# Mutating a minibinder against Endonuclease III

The target is Endonuclease III from Chloroflexota, or possibly one domain of it.

Target sequence: MQNSGMSPETIIDRLVAIYGEFEQTPRYNALDELIFTVLTQHTSDLNAERAFDRLRETIPTWEEVMVADQKLIADAIFHGGMSNQKSKRIKDILADILDRRGALEIDFLREYSLDDAREWLIELPGVGPKTAAVVMSFALGMPAFPVDTHIHRVSKRLGLIDEKTTADAAHGIMESKVRPELRFQLHMQLITHGRQICKARRPLCGECALSEDCPSSTV

Starting binder: SKELPEEIREYIANNNLSPRLEKLLLGLVEVYQRFEERHKGEEGFEQKLERVSNQLRKIAEKFIKRYQ

Structure prediction before any mutation:
């Protein structure tokens, strides 16, 4: 049981001095973010971006993608890999949204509770907890806590989650520990910290603002 | 009042459309028919079908504006 690390608030206070404040500003609208996040599966972010950009250039609207030949979609997203599977998944998701809403829109989820929005999104074909959390947090401005590999590693090292906690399970645990208004800030701080300081192979604990109170510190 | 597939087919018949626009409009007919098959017999089916039809009409108007 985690019982000796710093509180989320203390971590935020120390890291804001280093990384600044992060503004929760959508990079994509909600439907764009959902489809982009499907494209990130099993590939690099760079390849997902290339695939997304080419899809938008070739077939500019989701209404057109919904009715397009799957092969045209697969060819457009080729750089993202698994293009036959992903093209089918994209069409299935769009059809399911239309079936449930009568429109290709998901912005109504902003009016839902976090749990109801998550449940709604996860029912879409191939949408799991990470994809749902990313859409809710990055595109809908909701207080979900997406957990990527950096956050998973850093959260374990800080004692915010147990060593056995899976990345999927960590989403709910981080939400229970962190006040809603602080979740995006901490999410961005932990990703940034994991990339720059608390690295997978050789964490730079000697340069870490958290080292004095970190249970995993090498110094 | 006409159902959406008939409206679209009449529009195609009465206009000289690019192959791309024609294919997009016929794609909307396929979406309508799939929705109809999936939901026929459900409570509120007629209301659901009307709602989807209105949205598909708006999408058709967007395709026409963009590609005609």
């Amino acid at each position: 049981m985690q019982n000796s690390g710093m509180s989320p608030e203390t971590i935020i206070d120390r890291l804001v001095a280093i990384y600044g404040e992060f503004e929760q500003t959508p990079r994509y609208n909600a439907l764009d973010e959902l489809i982009f996040t499907v494209l990130t599966q099993h590939t690099s972010d760079l390849n997902a971006e290339r695939a997304f950009d080419r899809l938008r250039e070739t077939i500019p609207t989701w209404e057109e993608v919904m009715v397009a030949d799957q092969k045209l979609i697969a060819d457009a997203i080729f750089h993202g890999g698994m293009s036959n599977q992903k093209s089918k998944r994209i069409k299935d998701i769009l059809a399911d949204i239309l079936d449930r809403r009568g429109a290709l829109e998901i912005d109504f989820l902003r009016e839902y509770s976090l749990d109801d929005a998550r449940e709604w999104l996860i029912e879409l074909p191939g949408v799991g907890p990470k994809t749902a959390a990313v859409v809710m947090s990055f595109a809908l401005g909701m207080p979900a806590f997406p957990v990527d590999t950096h956050i998973h590693r850093v959260s374990k090292r800080l004692g915010l989650i147990d060593e056995k906690t899976t990345a999927d399970a960590a989403h709910g645990i981080m939400e229970s520990k962190v006040r809603p208004e602080l979740r995006f800030q901490l999410h961005m701080q932990l990703i940034t910290h994991g990339r720059q300081i608390c690295k997978a192979r050789r964490p730079l604990c000697g340069e870490c603002a958290l080292s004095e109170d970190c249970p995993s510190s090498t110094v | 009042s006409k159902e959406l597939p008939e409206e679209i087919r009449e529009y195609i018949a009465n206009n000289n459309l690019s192959p791309r626009l024609e294919k997009l409009l016929l794609g909307l007919v396929e979406v309508y028919q799939r929705f109809e098959e999936r939901h026929k017999g459900e409570e509120g089916f007629e209301q659901k079908l009307e709602r989807v039809s209105n949205q598909l009409r708006k999408i058709a108007e967007k395709f026409i504006k963009r590609y005609q």

Every structure and outcome here is a computed prediction, not a measurement.

## Candidate 1: R20H, R66S and Y67L

The binder's Arg20 forms a salt bridge with target Glu64, which binder Tyr67 also hydrogen-bonds to and leans against. Binder Arg66 rests on target Pro60. Does replacing all three make a worse binder?

Result: No, predicted binding is about the same, and the starting design stays.

His20 and Leu67 only graze target Glu64, and Ser66 has no lasting partner. The original contacts appear dispensable in this combination.

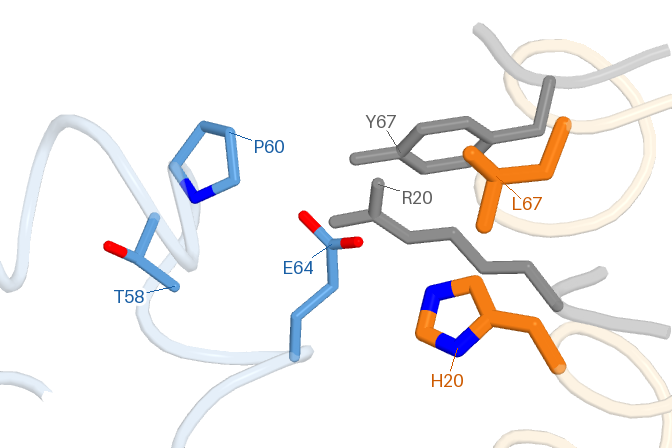
R20H and Y67L near target Thr58, Pro60 and Glu64, with old side chains gray, new ones orange and target residues blue. Dashes in these pictures mark polar contacts in a single prediction; a bond that most other predictions lack is treated as absent in the text.

## Candidate 2: G27M

Gly27, in the binder's second helix, just brushes target Val67. True or false: would methionine here cost some binding?

Result: True, predicted binding falls sharply, and the mutation is dropped.

The binder can no longer be placed reliably on the target. Glycine has no side chain, so it may permit a close approach that methionine blocks.

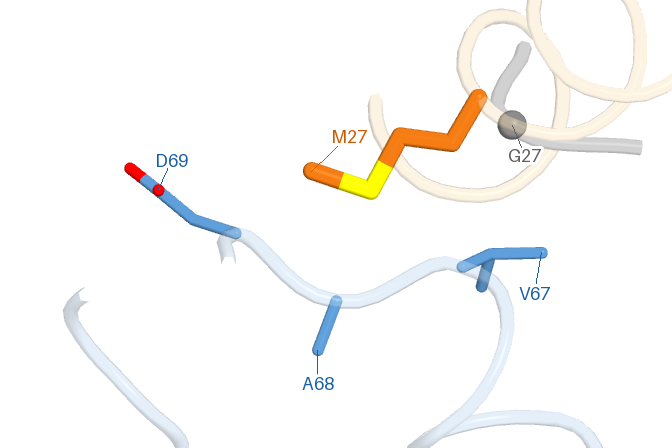
G27M beside target Val67, Ala68 and Asp69.

## Candidate 3: R20V, L24F and Q55K

Binder Arg20 pairs with the charge of target Glu64, while binder Leu24 lies against the same residue. On the binder's third helix, Gln55 meets target Gly102. Does this variant gain or lose affinity?

Result: It loses a great deal of predicted affinity and is set aside.

No dependable bound arrangement emerges. Phenylalanine might crowd the space leucine fills, but the three effects cannot be separated.

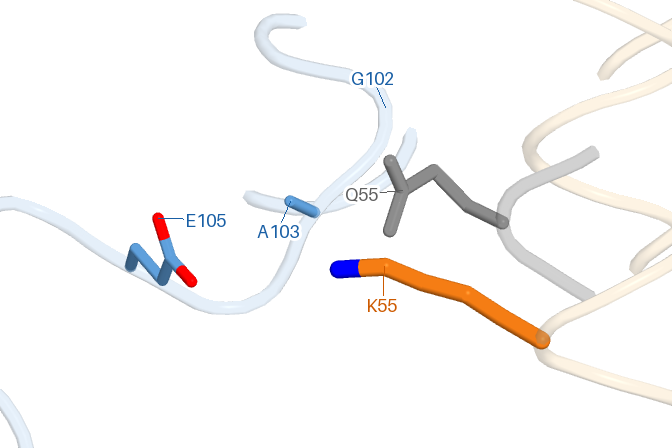
Q55K near target Gly102, Ala103 and Glu105.

## Candidate 4: R38K and Q55I

Arg38, in the binder's second helix, presses against target Asp99 and forms a salt bridge with it. Binder Gln55 sits against target Gly102. What do these mutations do to affinity?

Result: They raise predicted affinity, and both are carried forward.

Lys38 keeps the salt bridge without the packing, and Ile55 still covers target Gly102, though binder Val31 loses touch with target Met66. Nonpolar isoleucine may suit the glycine's surface better than glutamine does, but either mutation could be responsible.

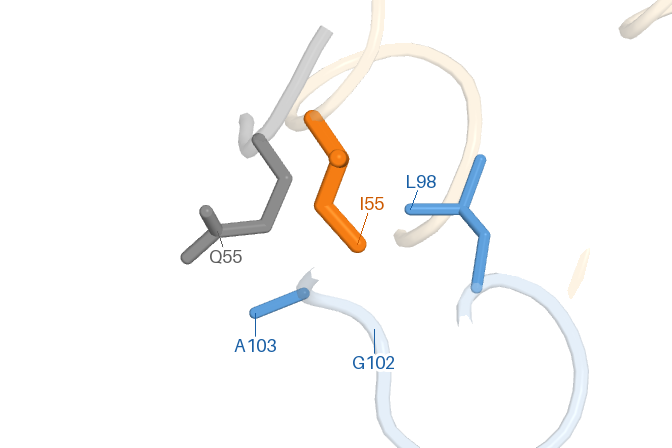
Q55I beside target Leu98, Gly102 and Ala103.

## Candidate 5: K23S

Lys23, in the binder's second helix, makes only glancing contact with target Asp69. Would shortening it to serine count as affinity maturation?

Result: Yes, modelled affinity improves, and K23S joins the best design so far.

Ser23 has no persistent target contact, but farther along the helix, Arg34 gains a salt bridge to target Asp92. The benefit may be indirect, perhaps through a small shift in how the helix sits.

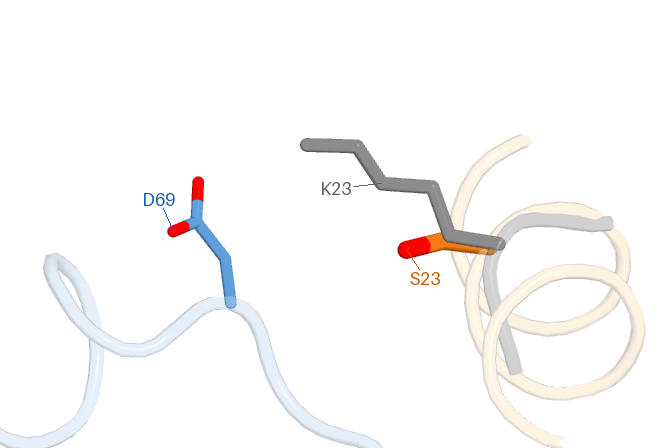
K23S near target Asp69.

## Candidate 6: L28Y

Leu28, in the binder's second helix, makes a hydrophobic contact with target Val67. Is the tyrosine variant a worse binder than the best design so far?

Result: Yes, it is predicted to bind far worse, so Leu28 stays.

The complex becomes too uncertain to read contacts from. A rigid ring tipped with a hydroxyl is plausibly too large or too polar for this spot.

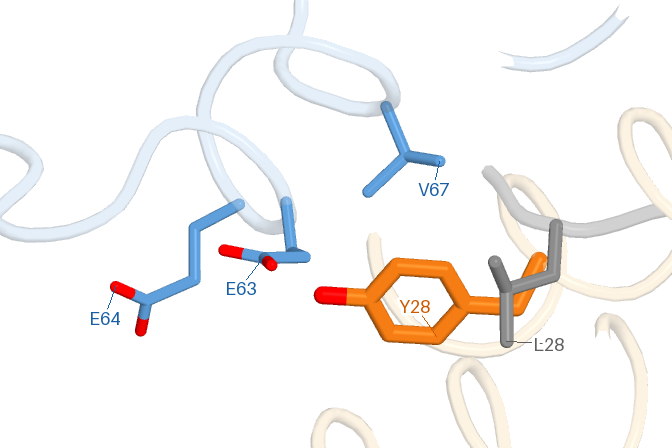
L28Y with target Glu63, Glu64 and Val67.

## Candidate 7: R20E, R34A and F63Y

Binder Arg20 and Arg34 form salt bridges with target Glu64 and Asp92, respectively. Phe63, in the binder's third helix, nestles against target Glu63, Glu64 and Val67. True or false: would these mutations cost binding?

Result: True, much of the predicted binding is lost, and none is kept.

No convincing docking remains. Glu20 could repel target Glu64, Ala34 cannot form a salt bridge, and Tyr63 adds a hydroxyl to a packed site. Any of these might contribute.

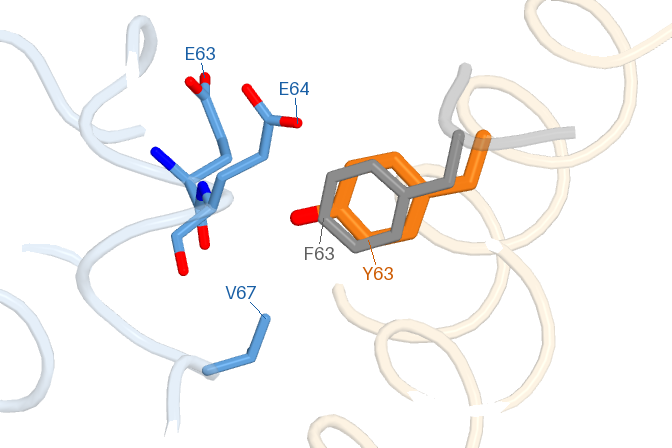
F63Y with target Glu63, Glu64 and Val67.

## Candidate 8: F63H

This time binder Phe63, the ring spanning target Glu63, Glu64 and Val67, changes alone. Does the histidine variant gain or lose affinity?

Result: It loses heavily in predicted affinity, and Phe63 stays.

His63 rests only on target Glu64, and binder Arg34 loses its bridge to target Asp92. The smaller, more polar ring probably cannot cover the valine and the glutamates' carbon stems as phenylalanine does.

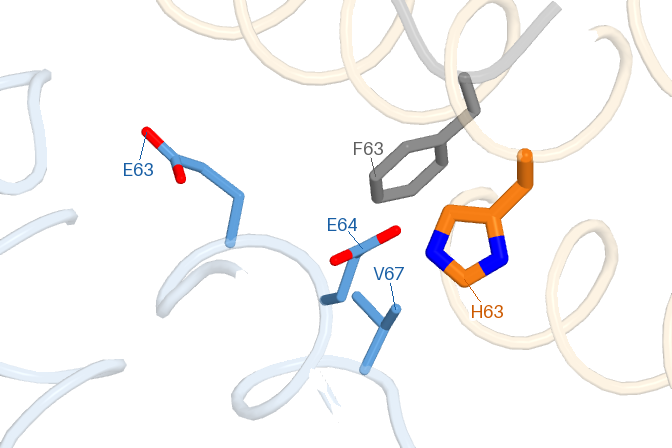
F63H beside target Glu63, Glu64 and Val67.

## Candidate 9: E3T

Glu3 lies in a loop near the binder's N-terminus, with no regular target contact. What does threonine here do to affinity?

Result: It leaves computed affinity about unchanged and is not adopted.

Thr3 also stays clear of the target. The bridge from binder Arg34 to target Asp92 disappears here too, suggesting that it explains little of what happens in candidates 5 and 8.

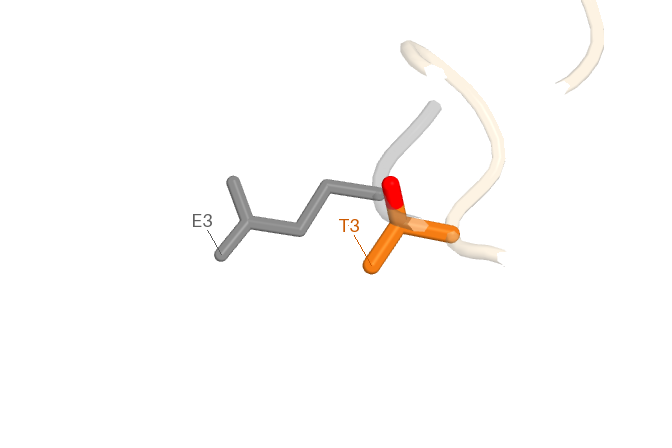
E3T, with no target residue close enough to draw.

## Candidate 10: G27I and Y67H

Binder Gly27 skims target Val67, while binder Tyr67 both touches and hydrogen-bonds to target Glu64. Would this pair of mutations mature affinity?

Result: No, it severely erodes predicted affinity and is discarded.

The binder's placement is unresolved. Since methionine alone is damaging at position 27 and candidate 1 tolerates losing Tyr67, crowding by Ile27 is the likelier cause, though it is not isolated.

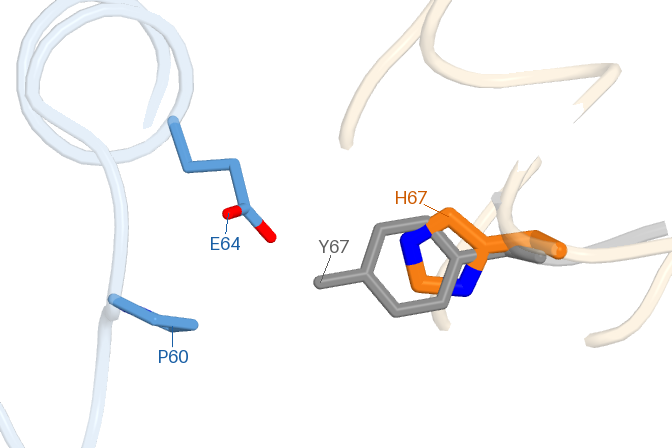
Y67H near target Pro60 and Glu64, with the variant laid onto the earlier design's pose.

## Candidate 11: R20A, R51L and F63H

Binder Arg20 bridges to target Glu64. On the binder's third helix, Arg51 grazes target Asp99 and Gly102, and Phe63 covers target Glu63, Glu64 and Val67. Is the binder worse after these mutations?

Result: Yes, it is expected to bind far worse, and all three are dropped.

There is no trustworthy complex to inspect. F63H is harmful alone and could account for the loss, so little can be concluded about its companions.

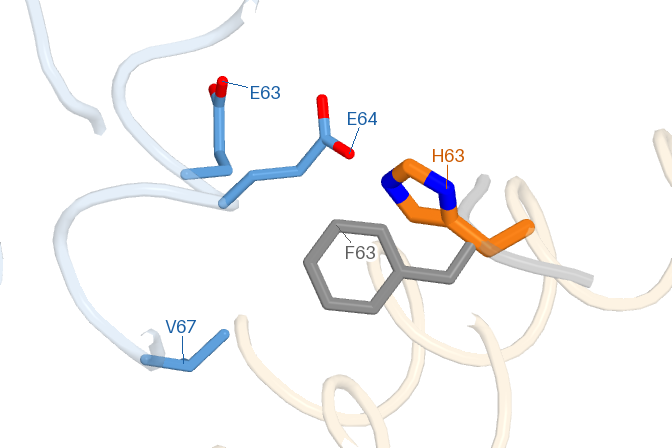
F63H near target Glu63, Glu64 and Val67, with the variant overlaid on the earlier design's pose.

## Candidate 12: L28R and R66L

Binder Leu28 lies against target Val67, and in the best design so far, binder Arg66 forms a salt bridge with target Glu64. True or false: would exchanging these side chains cost binding?

Result: True, the predicted loss is large, and neither mutation is kept.

The prediction settles on no clear binding mode. Burying arginine's charge against valine is probably costly, and removing the salt bridge may add to the penalty.

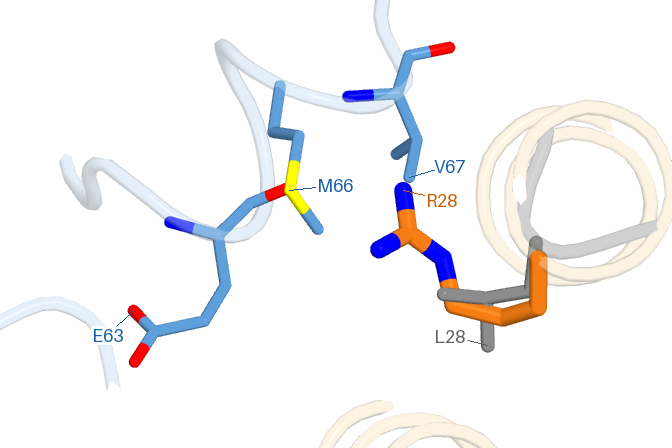
L28R near target Glu63, Met66 and Val67, with the variant placed in the earlier design's pose.

## Candidate 13: L24H, V31A and F35N

Along the binder's second helix, Leu24, Val31 and Phe35 currently meet target Glu64, Met66 and Asp99, respectively. Does changing this stripe gain or lose affinity?

Result: It loses much of its modelled affinity, so the stripe stays as it is.

The new contacts cannot be assigned with confidence. Each replacement is smaller or more polar, so together they probably strip away hydrophobic surface that seats the helix.

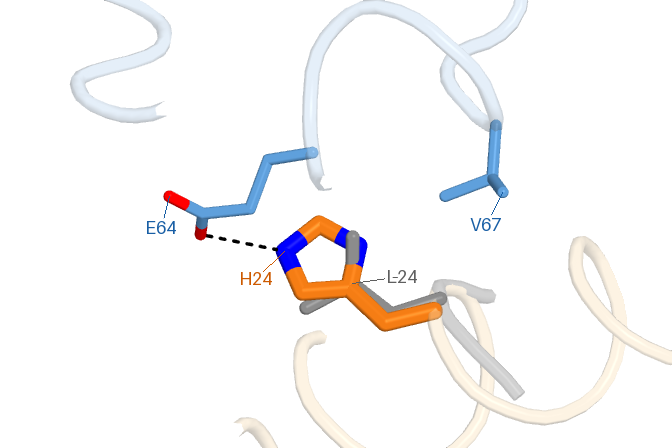
L24H beside target Glu64 and Val67.

## Candidate 14: R20M and L24I

Binder Arg20 and Leu24 both engage target Glu64, the first through charge and the second through packing. What do methionine and isoleucine do to affinity?

Result: They lower predicted affinity steeply and are left behind.

The binder finds no well-defined position. Isoleucine branches closer to the backbone than leucine and may fit poorly despite its equal size, although Met20 could share the blame.

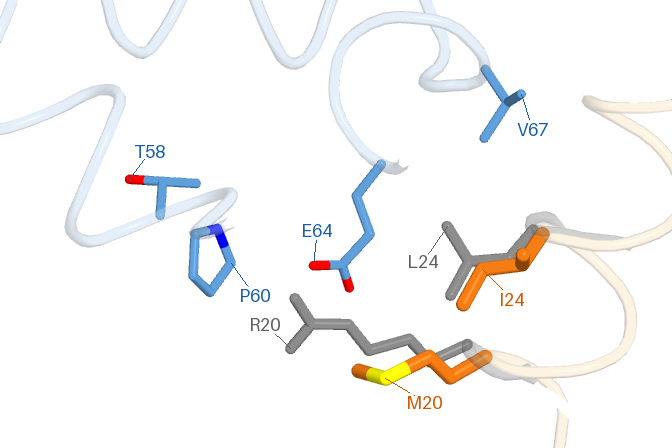
R20M and L24I near target Thr58, Pro60, Glu64 and Val67.

## Candidate 15: F35N, H39S and F63A

Phe35 and His39, in the binder's second helix, both rest on target Asp99, with the histidine adding a hydrogen bond. Binder Phe63 spans target Glu63, Glu64 and Val67. Would these mutations mature affinity?

Result: No, computed affinity erodes badly, and the candidate is rejected.

The bound geometry is uncertain. Trading three rings for small side chains likely removes packing from two separate patches at once.

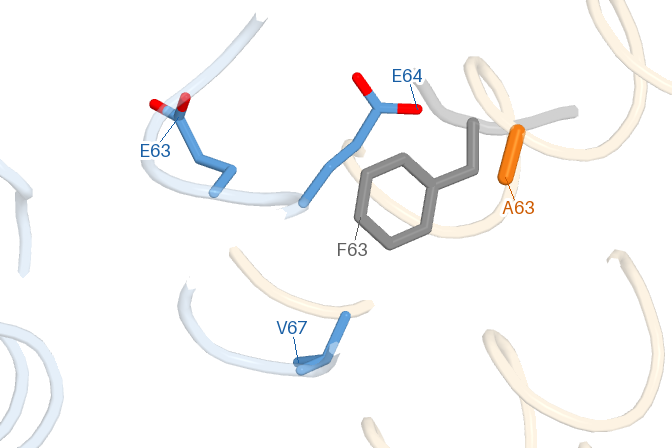
F63A with target Glu63, Glu64 and Val67.

## Candidate 16: R20Y

Binder Arg20, the salt-bridge partner of target Glu64, now changes alone. Does tyrosine make a worse binder than the best design so far?

Result: No, it is predicted to bind better, and R20Y is carried forward.

Tyr20 lightly touches target Ile59, Glu64 and Leu72, while binder Leu24 gains contact with target Val67. The ring may suit this partly hydrophobic neighborhood enough to outweigh the salt bridge, which often adds little when exposed to water.

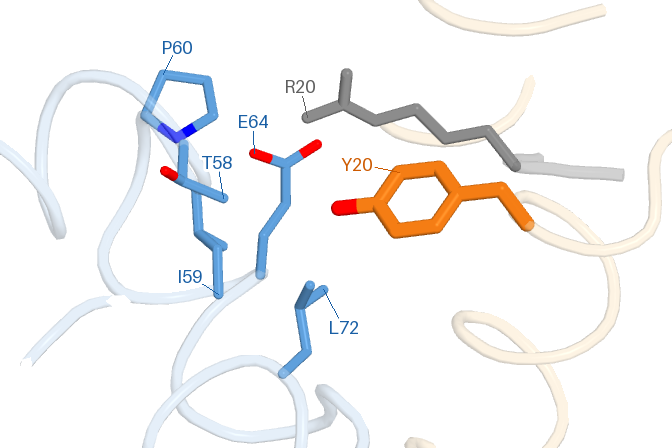
R20Y among target Thr58, Ile59, Pro60, Glu64 and Leu72.

## Candidate 17: L28I, V52F and K62E

Binder Leu28 contacts target Val67, while Val52 and Lys62, in the binder's third helix, have no consistent target partners. True or false: would these mutations cost binding?

Result: False, predicted binding improves, and all three are kept.

Phe52 reaches target Leu98 and Asp99, and binder Ile55 and Ile59 now also settle against that leucine. Ile28 only brushes target Val67, and Glu62 remains unengaged. The new hydrophobic cluster is a plausible explanation, although none of these mutations is tested alone.

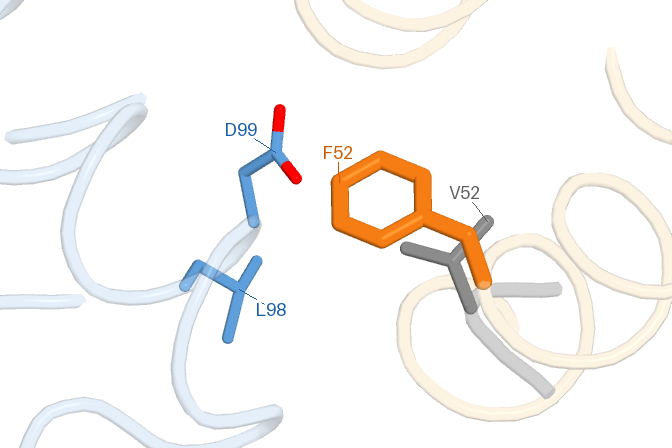
V52F beside target Leu98 and Asp99.

## Candidate 18: V31W and Y67N

Binder Val31 sits against target Met66, and binder Tyr67 lies along target Glu64 and hydrogen-bonds to it. Does this variant gain or lose affinity?

Result: It loses predicted affinity by a wide margin and is not kept.

Trp31 hydrogen-bonds to the backbone of target Met66 and touches target Met66, Val67 and Ala95. Asn67 keeps a hydrogen bond to target Glu64 but gives up the packing. Elsewhere, binder Tyr20 loses a hydrogen bond to target Glu64, binder Arg34 its contact with target Ala95, and binder Lys38 a salt bridge to target Asp96. The bulky tryptophan may pry the helix away, though Y67N could also contribute.

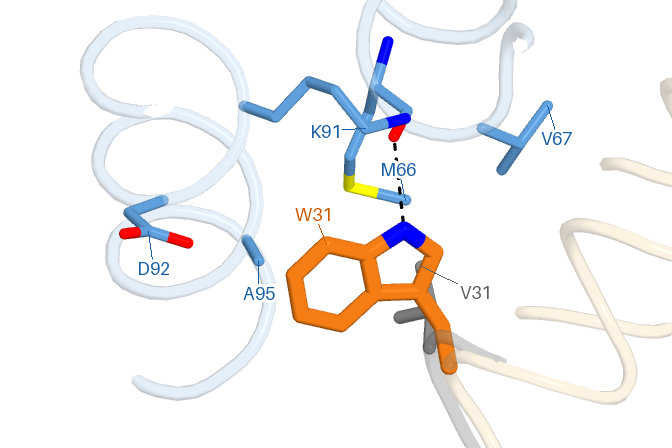
V31W among target Met66, Val67, Lys91, Asp92 and Ala95.

## The best design: R20Y, K23S, L28I, R38K, V52F, Q55I and K62E

Candidate 17 is the best overall. It has a confidently modelled interface and is predicted to bind far better than the start.

Final sequence: SKELPEEIREYIANNNLSPYLESLLLGIVEVYQRFEEKHKGEEGFEQKLERFSNILRKIAEEFIKRYQ

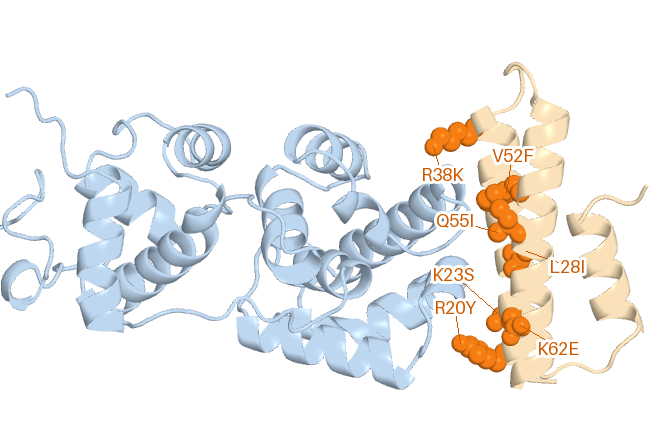
The final complex, with the target pale blue, the binder pale orange and side chains that differ from the start as orange spheres.

## What this target wants from a binder

The predictions favor close packing over two patches. Around target Glu63, Glu64, Met66 and Val67, they favor binder Phe63, supported by aliphatic side chains: Leu24, Val31 and leucine or isoleucine at 28. At this patch's edge, binder Tyr20 is preferred to arginine. It and binder Tyr67 hydrogen-bond to target Glu64 in the final design, although Tyr67 appears replaceable.

Around target Leu98, Asp99 and Gly102, the favored binder offers hydrophobic Phe35, Phe52, Ile55 and Ile59. Its polar residues complement the nearby acids: Arg34 and Lys38 pair with target Asp96, while Lys38 and His39 engage target Asp99. Serine is preferred to lysine at binder position 23, despite making no lasting contact.

The predictions argue most directly against bulk at binder position 27, tyrosine at 28 and histidine at 63. Combined mutations also suggest avoiding a charge at 28, tryptophan at 31, and replacements for Leu24 or Phe35.